Student: How does a small helical binder grip a surface where greasy side chains lie among charged ones? The target is a hemerythrin family protein from a Rhodocyclaceae bacterium.

Target sequence: MNPADHPSSDSAVTRPSTGPTRRETAVEIDEEHRIQARLIRALAALLGEHGDTAELLVALVQYSRQHFDGEERAMARYAYPGAAQHCAEHRRLCCELDHLLALDRSSDAFAASVTRLVSALRSHVDHTDARLLGFLRGVAGGAPLQTVID

Starting binder: QIRELIDFIKFLVKRFIRRGNEEDLEPILALYKALPGIAGDEDEEELKEIKKEIKSSAKDEKVKEFVREIDKV

Tutor: It has to cover the nonpolar patch while accommodating the charges around it. Initially, the binder's first helix lays Phe8, Phe11 and Leu12 against target Ile35, and Arg15, Arg18 and Arg19 reach the acidic area around target Glu28 and Glu31. Its second helix rests on target Glu55, Leu56 and Gln66. All structures and binding effects here are computed predictions, not laboratory measurements.

Student: What does changing binder glutamate 4 to glutamine do?

Tutor: It is expected to hurt badly. Glu4, in the first helix, only grazes target Arg38, yet the variant has no reliable docked position. Losing a negative charge near that arginine may matter, though so faint a contact hardly explains the size of the effect.

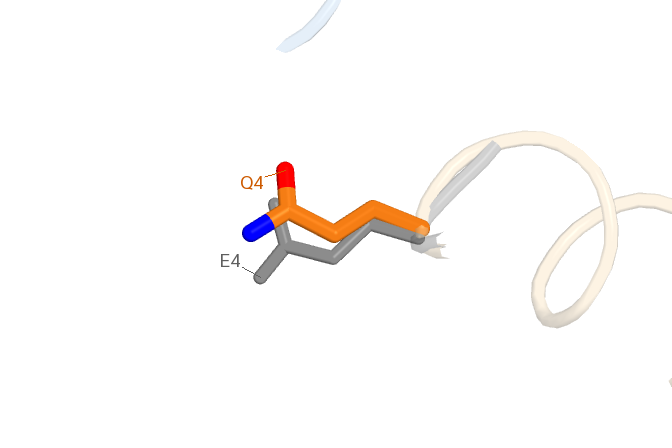
Glutamate 4 to glutamine, overlaid on the earlier pose, with the old side chain gray and the new orange; target residues, blue in close-ups, are too distant to appear here. Here and below, any dashes link polar atoms that lie close in one sampled model; some don't hold up in repeat predictions, and the text doesn't count them.

Student: And arginine 15 to lysine with glutamate 26 to lysine?

Tutor: The modelled interface is essentially unchanged, so the starting design remains the current lead. Lys15 keeps arginine's salt bridges to target Glu28 and Glu31 and its packing on Ile35, as suits another long, positive side chain. Position 26, in the second helix, gives up only a light touch on target Ala59 and Gln62.

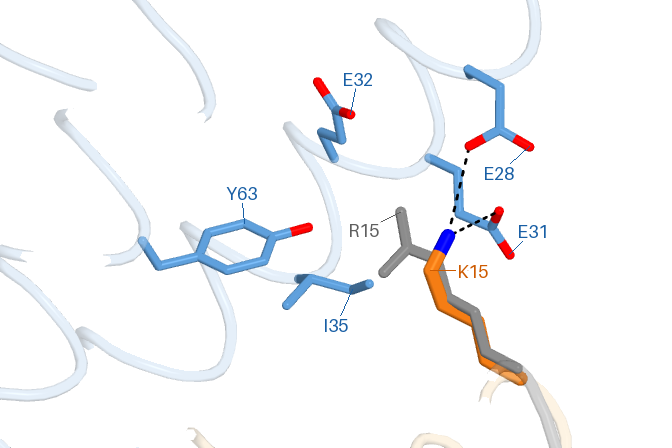
Arginine 15 to lysine, with target Glu28, Glu31, Glu32, Ile35 and Tyr63.

Student: What about glycine 40 to serine and glutamate 53 to methionine?

Tutor: The predicted effect is positive, and this variant becomes the current lead. Neither position 40, in a loop, nor position 53, in the third helix, holds a lasting contact with the target before or after. An influence on the binder's own fold is possible, but the contacts leave the gain unexplained.

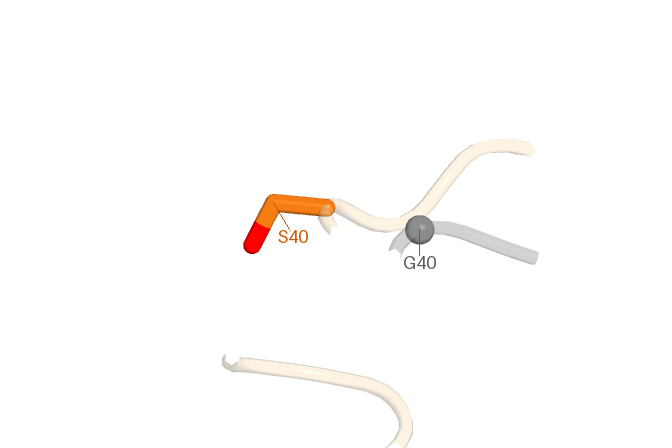
Glycine 40 to serine, with no target residue near enough to draw.

Student: Suppose phenylalanine 8 goes to lysine and leucine 12 to phenylalanine.

Tutor: The modelled interface deteriorates sharply. Phe8 lies against target Ile35, Arg38 and Leu39, and Leu12 against Ile35, whereas the variant finds no convincing placement. Lysine would bring a positive charge onto a greasy patch beside an arginine, and phenylalanine might crowd position 12. Either could be responsible.

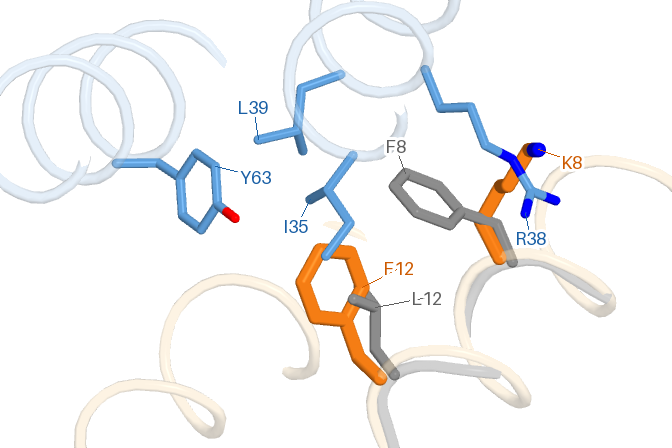
Phenylalanine 8 to lysine and leucine 12 to phenylalanine, overlaid on the earlier pose, with target Ile35, Arg38, Leu39 and Tyr63.

Student: How about glutamate 4 to tyrosine with lysine 33 to glutamate?

Tutor: The predicted effect is strongly negative. In the current lead, Glu4 forms a salt bridge with target Arg41, and Lys33, in the second helix, forms one with target Glu55. The variant cannot be docked with confidence, plausibly because it removes both pairings and sets an acid opposite Glu55.

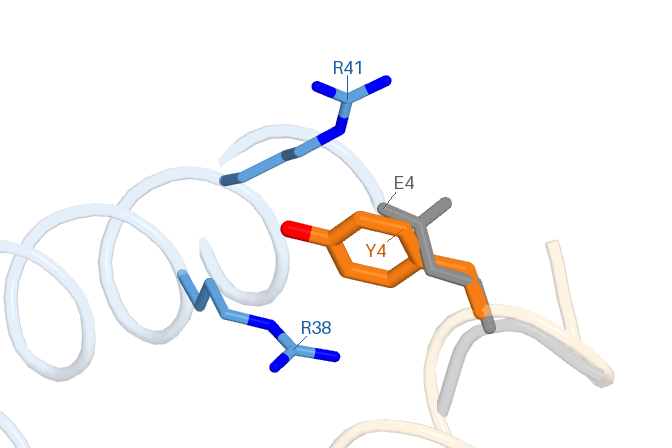
Glutamate 4 to tyrosine, overlaid on the earlier pose, with target Arg38 and Arg41.

Student: What happens with glutamate 4 to glycine and arginine 15 to histidine?

Tutor: That pair is expected to hurt a great deal. Gly4 loses the bridge to target Arg41 and merely brushes Arg38. His15, shorter than arginine and mostly neutral, rests on target Glu31 and Ile35 without the former bridge to Glu31. Binder Arg19 gains a bridge to target Glu32, apparently too little to compensate.

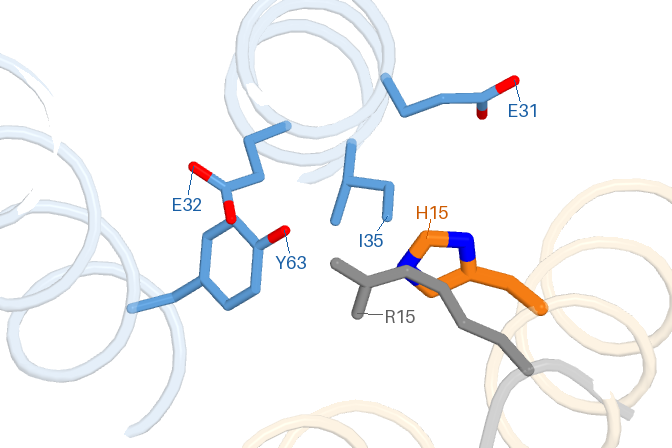
Arginine 15 to histidine, with target Glu31, Glu32, Ile35 and Tyr63.

Student: And aspartate 7 to alanine alongside alanine 30 to serine?

Tutor: The modelled interface deteriorates severely, leaving no dependable pose. Asp7, in the first helix, lightly touches target Arg38, while Ala30, in the second, sits against target Glu55 and Leu56. Removing an acid near the arginine or pressing a hydroxyl against the leucine could each be costly.

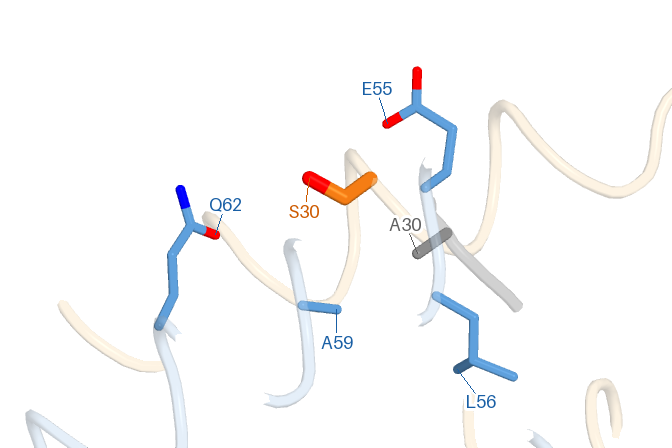
Alanine 30 to serine, with target Glu55, Leu56, Ala59 and Gln62.

Student: What of leucine 5 to alanine and arginine 15 to tyrosine?

Tutor: The predicted effect is negative and large, with no trustworthy docking. Leu5 only skims target Ala42, but may support the binder's first helix. Arg15 bridges to target Glu31 and lies along Ile35, and a rigid, neutral ring cannot reproduce that charge pairing. Their shares of the loss are unknown.

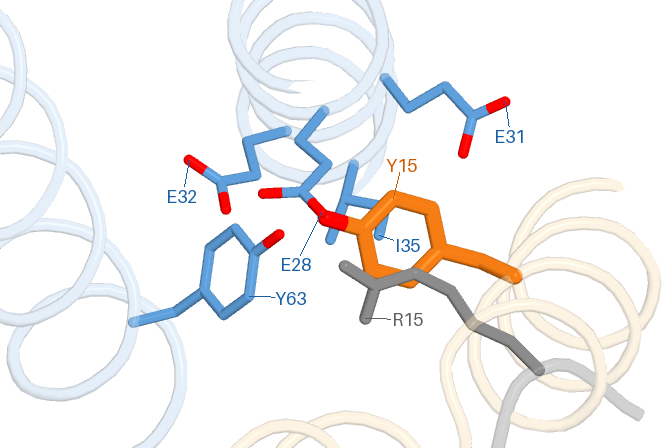
Arginine 15 to tyrosine, with target Glu28, Glu31, Glu32, Ile35 and Tyr63.

Student: Take phenylalanine 8 to leucine with valine 63 to alanine.

Tutor: The modelled interface improves, and both mutations enter the current lead. Leu8 keeps phenylalanine's contacts with target Ile35 and Leu39 but leaves Arg38. Binder position 63, in the fourth helix, has no steady target contact either way.

The pose also shifts. Binder Glu4 now bridges to target Arg38, while binder Leu12 and Arg15 move from Ile35 to target Tyr63, and Arg15 loses its bridge to Glu31. A smaller side chain at position 8 may allow this reseating, though neither mutation is tested alone.

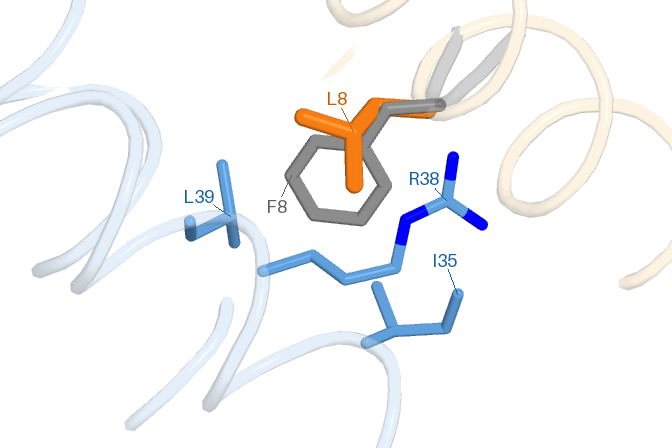
Phenylalanine 8 to leucine, with the old binder overlaid on the new pose beside target Ile35, Arg38 and Leu39.

Student: What if leucine 5 goes to tyrosine and leucine 8 to tryptophan?

Tutor: Together they are expected to hurt considerably. Leu5 just reaches target Leu56, and Leu8 nestles against target Ile35 and Leu39. With both enlarged, no credible pose emerges, suggesting that this face of the helix lacks room for the added bulk.

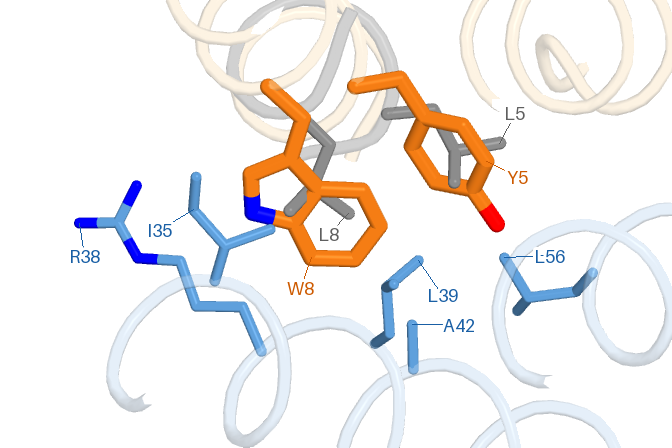
Leucine 8 to tryptophan and leucine 5 to tyrosine, with target Ile35, Arg38, Leu39, Ala42 and Leu56.

Student: And phenylalanine 11 to aspartate by itself?

Tutor: This mutation is expected to help, and it joins the current lead. Phe11 lies against target Glu31 and Ile35, whereas Asp11 forms a salt bridge with target Arg38. This spot at the edge of the greasy patch seems better used for pairing charges.

Its neighbors adjust too. Binder Leu12 takes over contact with Ile35 as Leu8 leaves it, and Arg15 trades target Tyr63 and Gln66 for a bridge to Glu28 and packing on Glu32.

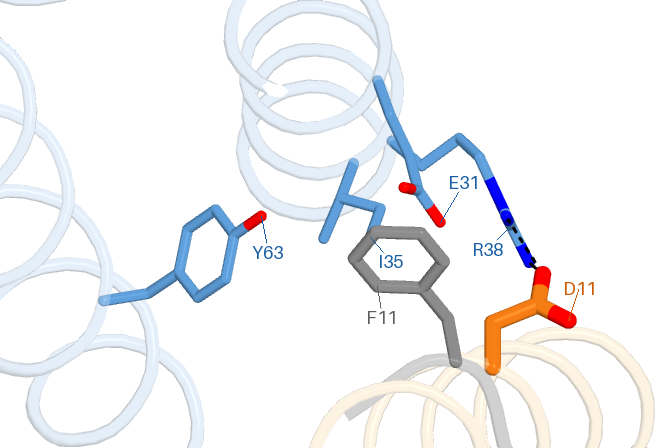
Phenylalanine 11 to aspartate, with target Glu31, Ile35, Arg38 and Tyr63.

Student: How does arginine 15 to leucine fare with phenylalanine 66 to leucine?

Tutor: The predicted effect is about neutral, and the current lead stays. Leu15 exchanges arginine's bridges to target Glu28 and Glu32 for packing on Ile35. Binder position 66, in the fourth helix, has no stable target contact before or after. Binder Arg19 loses its bridge to Glu28 but also escapes the like charge of target Arg73. These trades may cancel, so a charge at position 15 appears dispensable here.

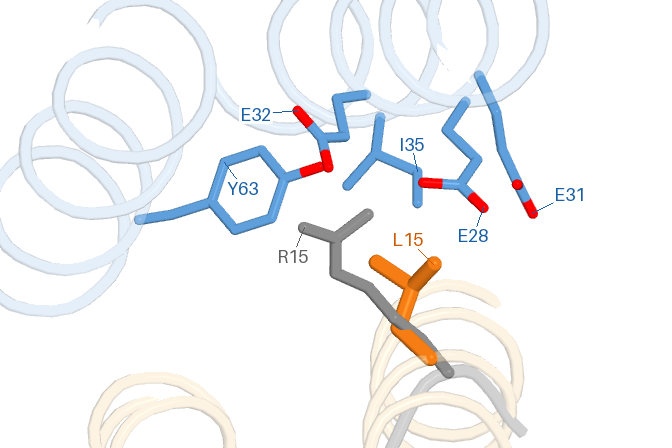
Arginine 15 to leucine, with target Glu28, Glu31, Glu32, Ile35 and Tyr63.

Student: What about arginine 15 to tyrosine alone?

Tutor: The modelled interface deteriorates. Tyr15 hydrogen bonds to the backbone of target Glu28 and leans on Glu31 and Glu32, but arginine's bridges vanish, as does the one from binder Arg19 to Glu28. Unlike leucine, the ring gains no packing on Ile35, which may leave those losses uncompensated.

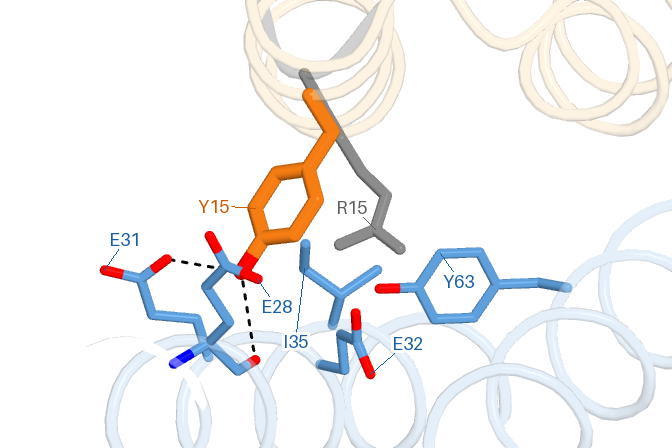
Arginine 15 to tyrosine, with target Glu28, Glu31, Glu32, Ile35 and Tyr63.

Student: And leucine 12 to isoleucine with glutamate 26 to lysine?

Tutor: The predicted effect is negative. Ile12 keeps leucine's contacts with target Ile35 and Tyr63. Lys26 rests on target Gln62 in place of glutamate's hydrogen bond to Gln66, and binder Arg15 and Arg19 both lose target Glu28. The earlier Lys26 variant had no such hydrogen bond to lose, which may explain the difference, although isoleucine's branching could also disturb the fit.

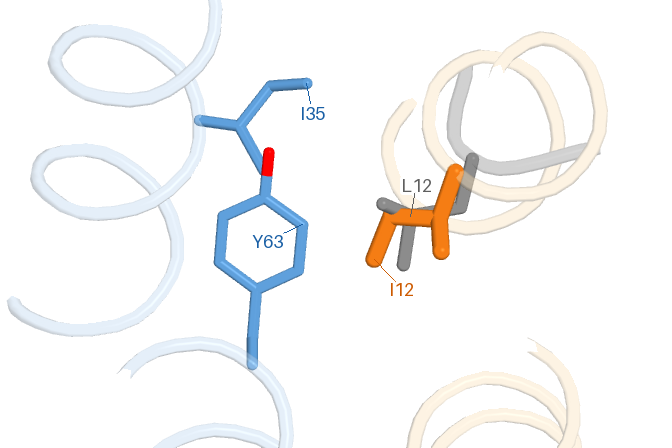
Leucine 12 to isoleucine, with target Ile35 and Tyr63.

Student: What comes of aspartate 7 to methionine and glutamate 26 to arginine?

Tutor: They are expected to hurt substantially. Met7 grazes target Arg38 as aspartate does, but without the negative charge, and binder Glu4 loses its bridge to that arginine. Arg26 swaps the hydrogen bond with target Gln66 for packing on Gln62, which binder Pro27 no longer touches. Both helices seem to lose polar anchoring.

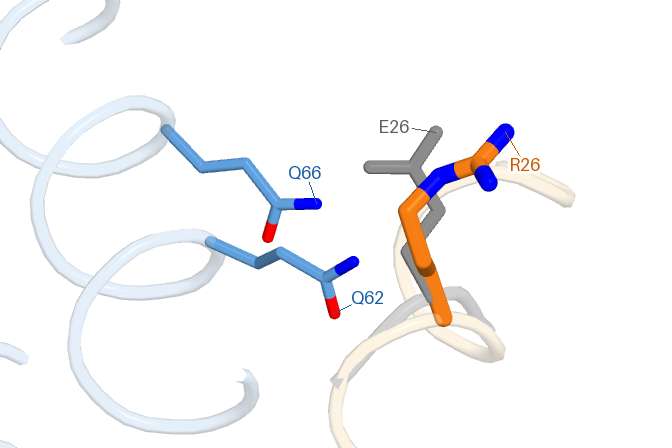
Glutamate 26 to arginine, with target Gln62 and Gln66.

Student: And leucine 8 to tryptophan with arginine 18 to histidine?

Tutor: The modelled interface deteriorates drastically, with no reliable placement. In the current lead, Leu8 fits against target Arg38 and Leu39, and Arg18 bridges to target Glu28 and Glu31. Tryptophan may be too bulky and histidine too short and weakly charged, but their effects cannot be separated.

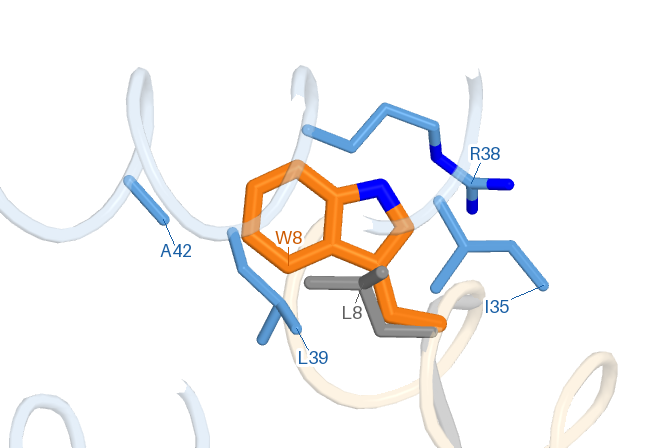
Leucine 8 to tryptophan, overlaid on the earlier pose, with target Ile35, Arg38, Leu39 and Ala42.

Student: Which design comes out best overall?

Tutor: The one carrying Leu8, Asp11, Ser40, Met53 and Ala63. Its interface is confidently modelled, and its predicted binding is far better than the starting binder's.

Final sequence: QIRELIDLIKDLVKRFIRRGNEEDLEPILALYKALPGIASDEDEEELKEIKKMIKSSAKDEKAKEFVREIDKV

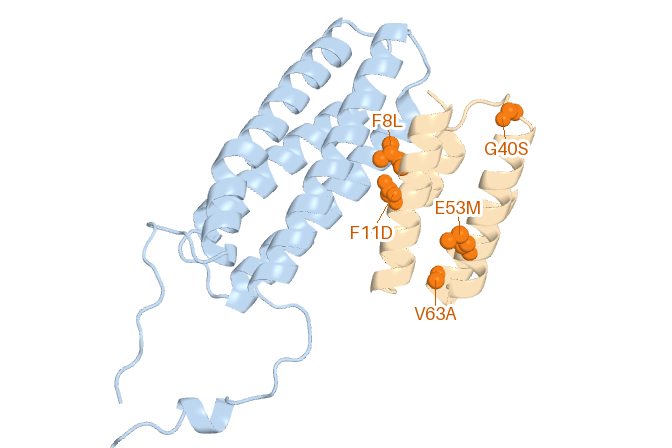
The final complex, with the target pale blue, the binder pale orange and side chains that differ from the start as orange spheres.

Student: So what does this target want from a binder?

Tutor: The predictions favor a moderately sized nonpolar center with matching charges on either side. Binder Leu8 and Leu12 cover target Leu39, Ile35 and Tyr63. On one side, acids at binder positions 4 and 11 pair with target Arg38. On the other, binder Arg15, Arg18 and Arg19 meet target Glu28, Glu31 and Glu32, although variants with lysine or leucine at position 15 hold their own.

In the second helix, the favored design keeps Glu26 hydrogen bonded to target Gln66. Compact Pro27, Ala30 and Ala34, together with Leu31 and Lys33, lie along the target helix running from Glu55 to Tyr63.

The predictions argue against removing the charge at binder position 4 or placing tyrosine at 15. On evidence from paired mutations only, they also discourage tryptophan or lysine at 8, histidine at 15 or 18, serine at 30, an acid at 33, losing Asp7, and replacing Glu26 once it bonds to target Gln66.